Our target was the UPF0102 protein GX907_04390 from a Clostridiaceae bacterium, or possibly one domain of it, and our binder was a nanobody, numbered here sequentially along its chain.

The target sequence: MSDGELSKRELGRYIEDQAIEILNQRGYILIQRNWWLRSYGEIDIIMAKDQVVCFVEVRGRRMATCTDIYGGAAASLSAEKRRRLRNLATVWLRRNRPDATAELLAFAAEHDSSGRIVNWELIPIM

The starting design: QVQLVESGGGLVQPGRSLRLSCAASGYTISSSIMAWYRQAPGKQRELVASINDDGTAGYADSVKGRFTISRDNGKNTVYLQMNSLKPEDTAVYYCNVFLSPYWGQGTQVTVSS

Predicted structure:
């Protein structure tokens, strides 16, 4: 790794690990991660809180070194990405807990040059 | 008929360890997500630990680093190893097929000095 930069894959994993820890401190418990539906897509993190299954998409953005004009944690997912996540969650629920109450969430993170999360927001996906 | 039977509870001093077991019958746990919950007197039942069929485990922040959930699919049994027990861990511990109506009867864990 040149001069302390993480690969794209390593950075993504590190952001996810931090997200899991942050959410764990707020009462979420990890159920499953990187659940893959062949030929369709992946759910980053599946957690539970208060009898609710939470499907979490992790989004990370690097803060600008000089200016952060509006790269805030509130970045939204595209309509296509939201639909894909809903479909994945539906399949997971049918296979595992068809009667469970579920939420779809985006974990929007801003991170520094080392990949450490400095700001985050948890946003319901509609 | 699905039956989950917890065992291994007891009275222990702070800092000691206990290992809880949950034996399932009438239900094969190998492809299931299994969970441990606990309920202290006067409080709501709370999720403590979960383990899915690929071995991924999750823990409540209050027990992380001290408790370990595991499974033995050959014995159709789930375990909760509880180390460094604290008075705050005092509760009835329940095994559950995650988010299902299938619960064990519970086993009492009491941690007192």
């Amino acid at each position: 790794m040149s001069d302390g930069e993480l690969s794209k894959r390593e950075l993504g994993r590190y952001i996810e690990d931090q997200a899991i820890e942050i959410l764990n401190q707020r009462g979420y418990i990890l159920i499953q991660r990187n659940w893959w539906l062949r030929s369709y897509g992946e759910i980053d993190i599946i957690m539970a809180k208060d009898q609710v299954v939470c499907f979490v998409e992790v989004r990370g953005r690097r803060m600008a070194t000089c200016t952060d004009i509006y790269g805030g944690a509130a970045a939204s997912l595209s309509a296509e990405k939201r639909r894909r996540l809903r479909n994945l969650a539906t399949v997971w629920l049918r296979r595992n807990r068809p009667d469970a109450t579920a939420e779809l969430l985006a974990f929007a993170a801003e991170h520094d040059s080392s990949g450490r999360i400095v700001n985050w927001e948890l946003i319901p996906i509609m | 008929q699905v039956q989950l039977v917890e065992s291994g509870g007891g009275l222990v001093q702070p800092g000691r360890s206990l290992r809880l077991s949950c034996a399932a019958s009438g239900y094969t746990i190998s492809s299931s997500i299994m969970a441990w919950y606990r309920q202290a007197p006067g409080k709501q039942r709370e999720l403590v630990a979960s383990i899915n069929d690929d071995g991924t485990a999750g823990y409540a922040d209050s027990v992380k680093g001290r408790f370990t959930i595991s499974r033995d699919n050959g014995k159709n049994t789930v375990y909760l190893q509880m180390n460094s027990l604290k008075p705050e861990d005092t509760a009835v511990y329940y095994c559950n097929v995650f988010l299902s109506p299938y619960w064990g009867q519970g086993t009492q864990v009491t941690v007192s000095s």

Every structure was predicted, and each outcome reflects a computed assessment of the interface rather than a measurement.

The nanobody sat against a target strand containing Ile29, Leu30 and Ile31. From CDR2, its Ser50 and Asn52 hydrogen-bonded to that strand's backbone, while Thr56 and framework Leu47 rested on the side chains. Ile33 of CDR1 and Phe98 of CDR3 both met target Ile31, and binder Leu99 reached target Arg97. On one flank, binder Tyr59 and Lys64 hydrogen-bonded to Asn24 on a target helix. Lys64 also formed a salt bridge with target Glu21, which lay near the like charge of binder Asp61.

Each trial changed the best design so far, which we'll call the parent.

## Trial 1: Thr56

We began with serine in place of Thr56, which lay against target Leu30. Relative to the parent, this made the predicted interaction weaker. No reliable pose emerged, but serine lacks threonine's methyl group, so a small hydrophobic contact may have been lost.

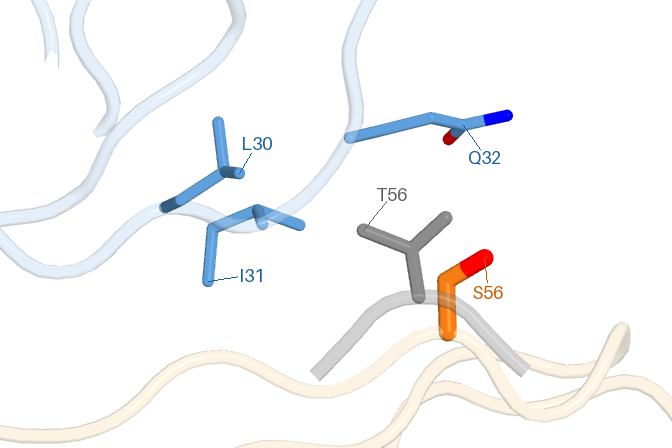
Serine for Thr56 near target Leu30, Ile31 and Gln32, with the old side chain gray, the new one orange and the target blue. Throughout, dashed lines are the polar contacts of just the one model drawn; only those that persist from model to model count as bonds in the text.

## Trial 2: Ile33

Next came methionine in place of Ile33, which touched target Ile31 and Trp92 and made a backbone hydrogen bond to Arg97. With this change, the binder was expected to bind much worse. Its placement was uncertain. Methionine is also hydrophobic, so the site probably favored isoleucine's compact, branched shape.

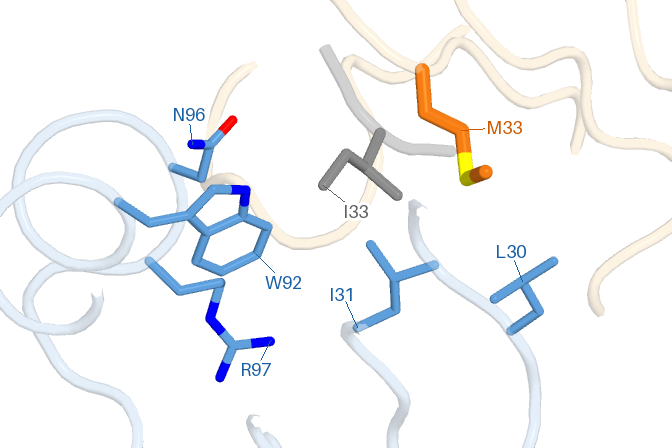
Methionine for Ile33, with target Ile31, Trp92 and Arg97.

## Trial 3: Leu99

Here we had asparagine in place of Leu99, which leaned on target Gln51 and Arg97. The result was a large loss of predicted affinity, with no dependable pose. Asparagine is close to leucine in size, but its polar amide presumably suited the nonpolar stems of those side chains poorly.

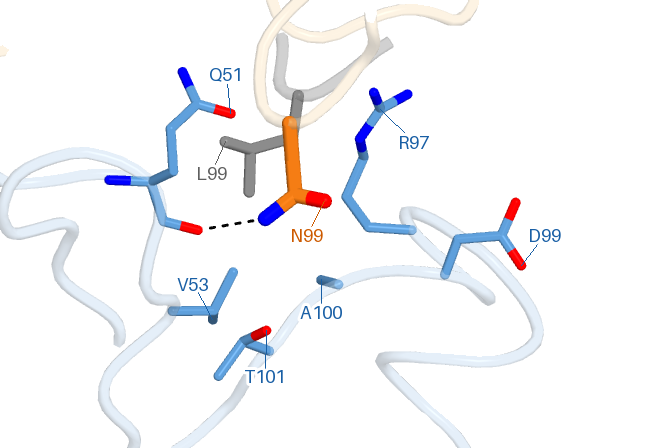
Asparagine for Leu99, with target Gln51, Val53, Arg97 and Ala100.

## Trial 4: Ser50

This trial put glutamate in place of Ser50, a hydrogen-bond partner for the backbone of target Leu30. The modelled interaction became far weaker than the parent's, and the pose was unresolved. Glutamate is longer and cannot donate a hydrogen bond when charged, so it likely fitted badly so close to the strand.

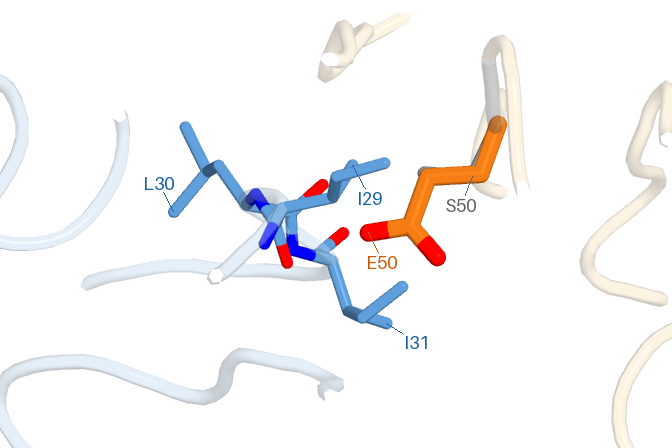
Glutamate for Ser50, overlaid on the parent's pose beside target Ile29, Leu30 and Ile31.

## Trial 5: Gly58

Then came threonine in place of Gly58, which only grazed target Ile29 and Leu30. The binder was predicted to bind worse, and could not be placed with confidence. Perhaps there was little room for a side chain, or CDR2 needed glycine's backbone freedom.

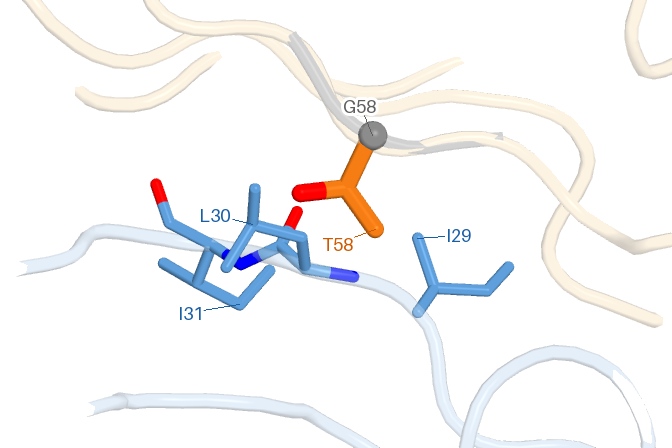
Threonine for Gly58, overlaid on the parent's pose near target Ile29 and Leu30.

## Trial 6: Phe98

We turned to tyrosine in place of Phe98, which nestled against target Ile31 and Ala48 and had a backbone hydrogen bond to Arg97. Predicted affinity fell sharply, leaving no trustworthy pose. The only addition was a hydroxyl, which may have found neither space nor a partner in this hydrophobic patch.

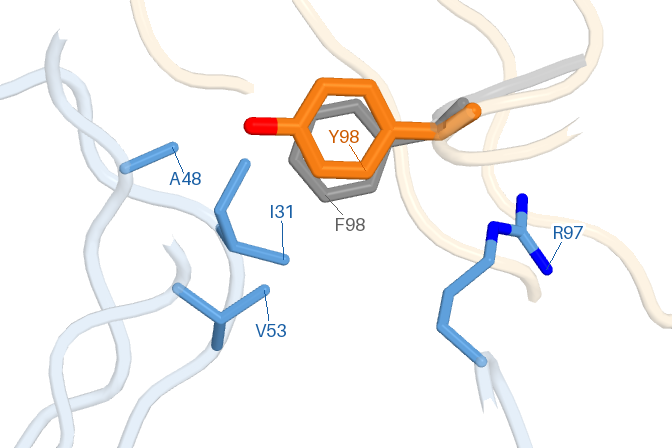
Tyrosine for Phe98, overlaid on the parent's pose with target Ile31, Ala48, Val53 and Arg97.

## Trial 7: Asn52

Now consider aspartate in place of Asn52, which hydrogen-bonded to the backbone of target Ile31. This made the computed interaction much weaker, and the binder's position was in doubt. Aspartate keeps the shape but trades a hydrogen-bond donor for a negative charge, plausibly a poor match for a backbone carbonyl.

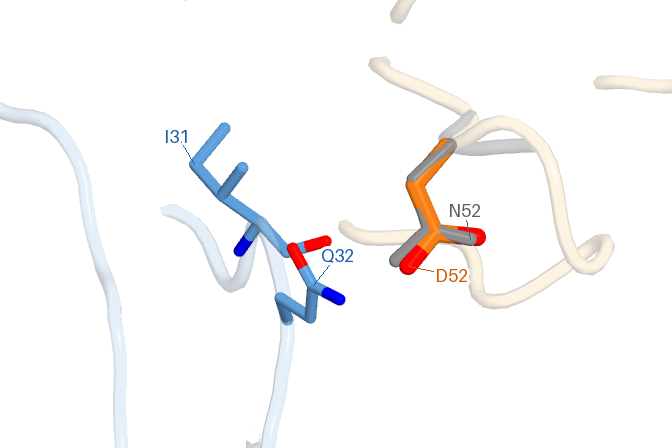
Aspartate for Asn52, overlaid on the parent's pose beside target Ile31 and Gln32.

## Trial 8: Ile33

We next had aspartate in place of Ile33, the residue lying on target Ile31 and Trp92. The variant was expected to bind far worse, and gave no firm pose. Target Arg97 was nearby, but any attraction to it was probably outweighed by the cost of burying a charge against hydrophobic side chains.

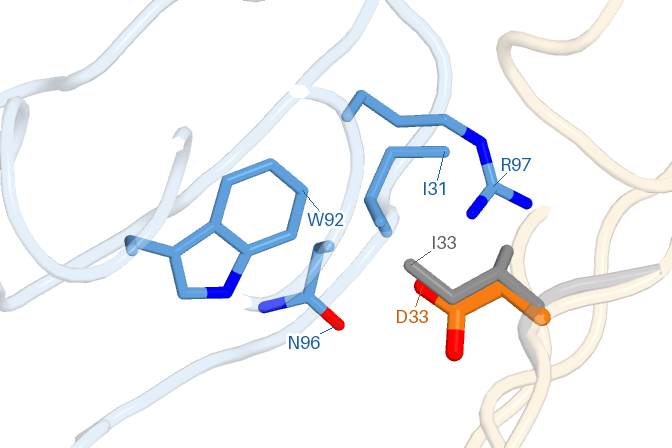
Aspartate for Ile33, overlaid on the parent's pose with target Ile31, Trp92 and Arg97.

## Trial 9: Leu99

This time it was serine in place of Leu99, the neighbor of target Gln51 and Arg97. Predicted affinity dropped, though less steeply than with asparagine, and the pose was again uncertain. Both polar replacements cost something, suggesting that leucine's nonpolar surface mattered.

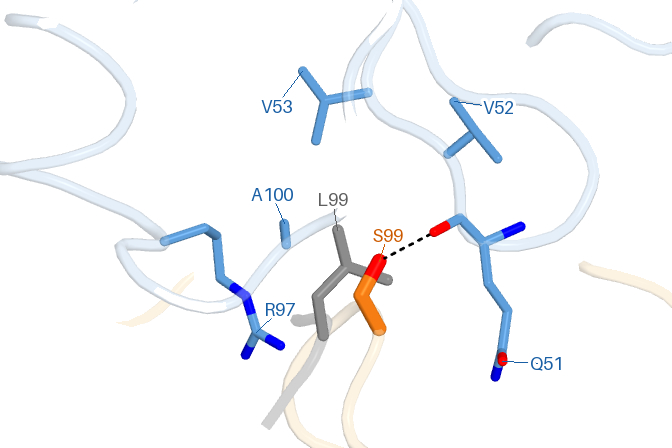
Serine for Leu99, with target Gln51, Val53, Arg97 and Ala100.

## Trial 10: Ser32

In CDR1, we tried tyrosine in place of Ser32, which had no lasting contact with the target. The predicted interaction was weaker than the parent's, with no reliable pose. The contacts offered no explanation, though a rigid ring might have disturbed the loop beside binder Ile33.

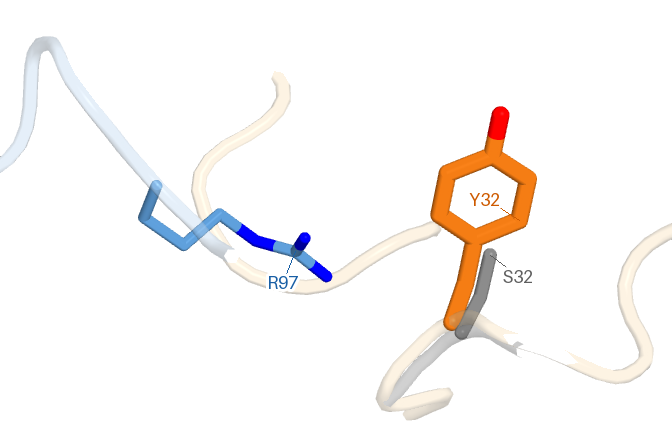
Tyrosine for Ser32, overlaid on the parent's pose near target Arg97.

## Trial 11: Phe98

Next was methionine in place of Phe98, whose ring met target Ile31 and Ala48. The binder was predicted to bind much worse, and its placement was unclear. Hydrophobicity alone seemed insufficient, perhaps because a slender, flexible chain filled the site poorly.

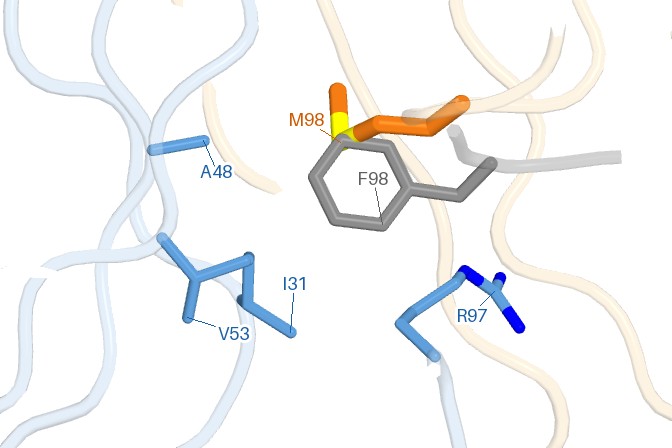
Methionine for Phe98, with target Ile31, Ala48, Val53 and Arg97.

## Trial 12: Ala57

We then put valine in place of Ala57, which just brushed target Leu30. This brought a gain in predicted affinity, and the variant became the parent. Valine touched Leu30 just as lightly, so the contacts did not explain the gain. Side chains branched at the beta carbon favor an extended backbone, which may have steadied CDR2.

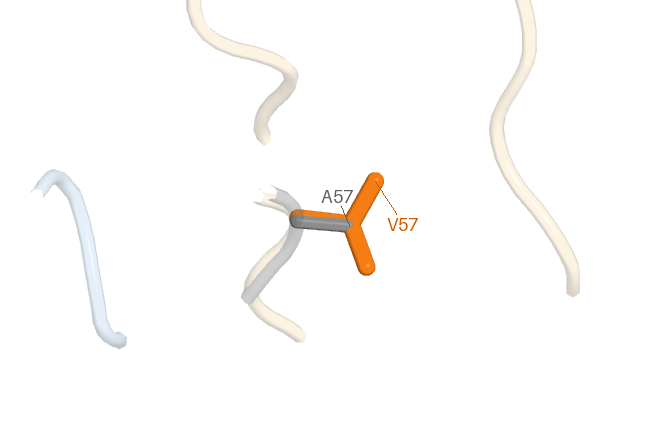
Valine for Ala57, with no target residue close enough to draw.

## Trial 13: Asn52

With Val57 retained, we tried serine in place of Asn52, which now hydrogen-bonded to target Gln32 as well as the Ile31 backbone. The modelled interaction grew stronger, and the change was carried forward.

Ser52 gave up both bonds and simply rested against Gln32. But binder Asp53 and Asp54 gained hydrogen bonds to that glutamine, and Thr56 came into contact with it too. The smaller side chain apparently let the loop close around Gln32.

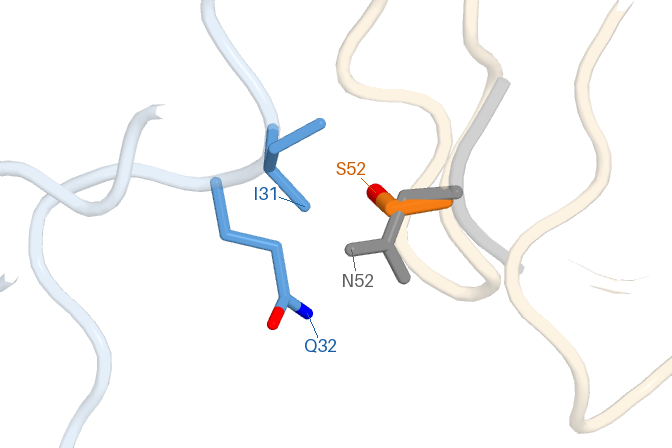
Serine for Asn52, beside target Ile31 and Gln32.

## Trial 14: Ser52

The following change was phenylalanine in place of Ser52, which sat against target Gln32. The variant was expected to bind far worse than its new parent, and no convincing pose appeared. A large ring probably could not fit between the loop and the target strand.

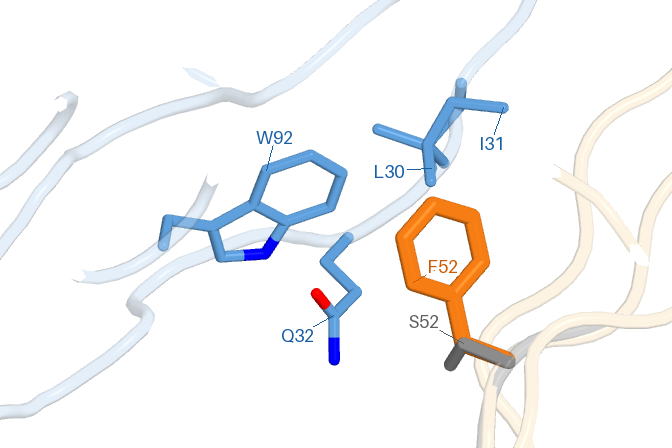
Phenylalanine for Ser52, overlaid on the parent's pose with target Leu30, Ile31, Gln32 and Trp92.

## Trial 15: Ser52

At the same contact with target Gln32, we tried threonine in place of Ser52. The loss of predicted affinity was large. Thr52 still touched Gln32, and binder Leu99 picked up target Val53. However, binder Asp53 and Asp54 lost their hydrogen bonds to Gln32, and Thr56 left target Leu30. One extra methyl seemed enough to unseat the loop.

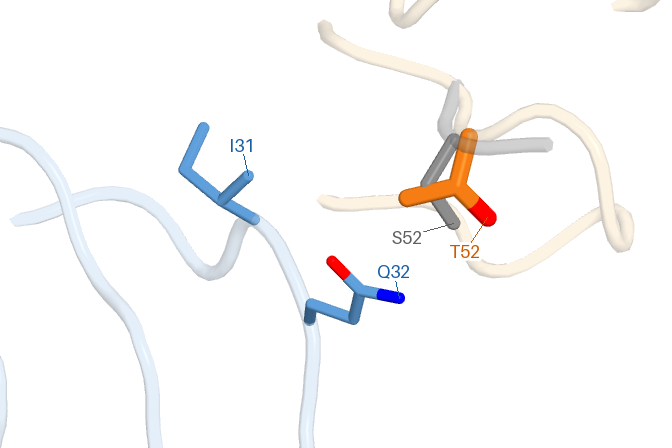
Threonine for Ser52, beside target Ile31 and Gln32.

## Trial 16: Phe98

Back in CDR3 came leucine in place of Phe98, which by now touched target Ile31, Ala48 and Val53, with a backbone hydrogen bond to Arg97. The predicted interaction was neither stronger nor weaker, so the parent stood.

Leu98 kept Ile31 and the backbone bond but lost Ala48 and Val53. Its branched end may have covered Ile31 better than methionine did, although methionine was tried on an earlier parent.

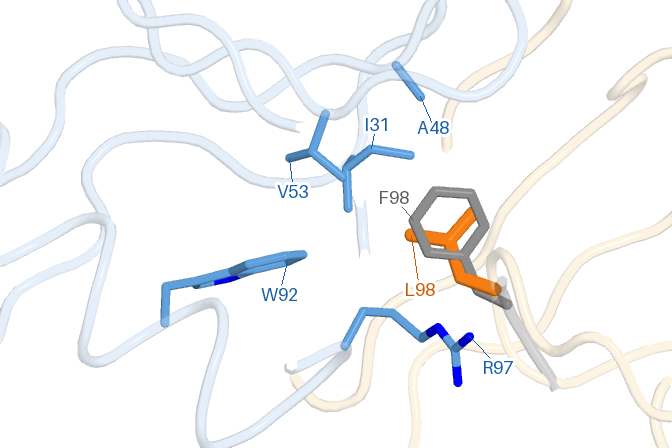
Leucine for Phe98, with target Ile31, Ala48, Val53, Trp92 and Arg97.

## Trial 17: Ser32

Then we had lysine in place of Ser32, still without a regular partner on the target. The binder was predicted to bind better, and this became the parent.

Lys32 made no persistent contact either, while binder Leu99 shifted from target Gln51 to Val53. The benefit may have been indirect, with flexible lysine tolerated where tyrosine was not, but the contacts left the cause open.

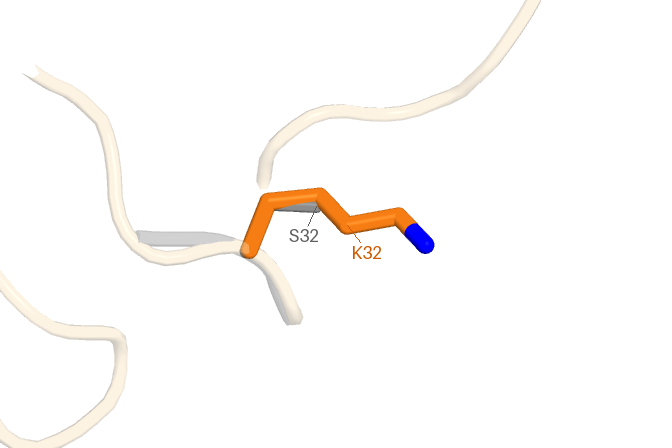
Lysine for Ser32, with no target residue close enough to draw.

## Trial 18: Val57

We moved on to threonine in place of Val57, which skimmed target Leu30. Predicted affinity stayed about level, and valine remained. Threonine made the same faint contact. Since the two share a branched shape but differ in polarity, shape probably counted for more here.

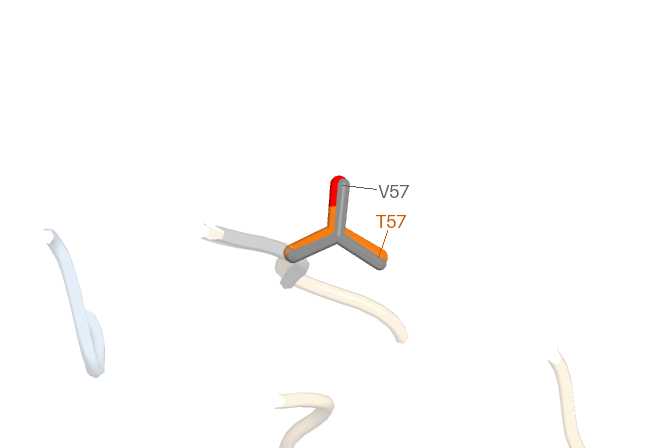
Threonine for Val57, with no target residue close enough to draw.

## Trial 19: Phe98

Here the change was valine in place of Phe98, which now contacted target Ile31, Ala48, Val53 and Trp92. Relative to the parent, the computed interaction was far weaker. The binder adopted a different pose, with Val98 on target Ile29. Valine was likely too short to anchor it in the patch that phenylalanine and leucine could reach.

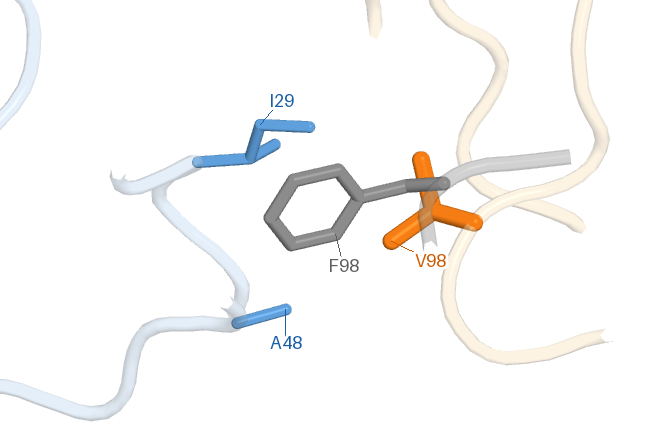
Valine for Phe98, with the parent overlaid on the new pose near target Ile29 and Ala48.

## The resulting design

The best design came from trial 17, combining Val57, Ser52 and Lys32. It had a confidently modelled interface and was predicted to bind far better than the start.

Its sequence: QVQLVESGGGLVQPGRSLRLSCAASGYTISSKIMAWYRQAPGKQRELVASISDDGTVGYADSVKGRFTISRDNGKNTVYLQMNSLKPEDTAVYYCNVFLSPYWGQGTQVTVSS

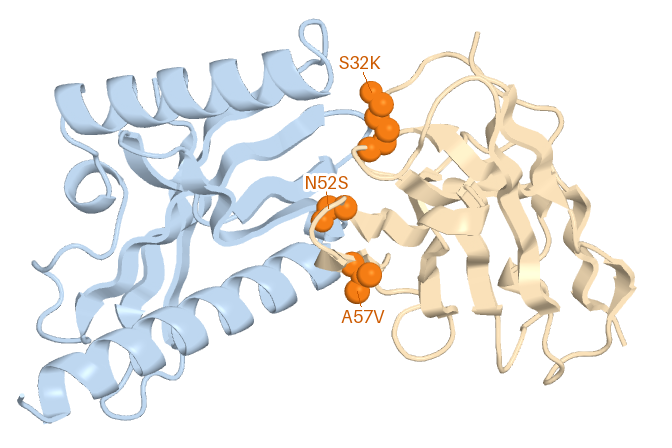
The whole final complex, with the target pale blue, the binder pale orange and the side chains that differ from the start as orange spheres.

So what did this target want? The predictions favored shape-matched hydrophobic side chains on its Ile31, Ala48, Val53 and Trp92 patch. On the binder, that meant isoleucine at 33 and phenylalanine at 98, where leucine did about as well. They also favored leucine at 99, which finished against target Val53, Arg97 and Ala100 and supplied the backbone hydrogen bond to Arg97.

Along the target strand, they favored small binder residues: serine at 50 for the Leu30 backbone, serine at 52 against Gln32, threonine at 56 on Leu30 and Gln32, and glycine at 58. Just off the interface, valine or threonine suited 57 and lysine suited 32. Binder Leu47 and Ala60 covered target Ile29, while Tyr59, Asp61 and Lys64 met the helix at Asn24, though none of these was varied.

The predictions argued against acidic residues at binder positions 33, 50 and 52, methionine at 33 or 98, tyrosine at 32 or 98, valine at 98, and small polar residues at 99. Above all, they favored a close fit, since a single methyl added at 52 or removed at 56 lowered predicted affinity.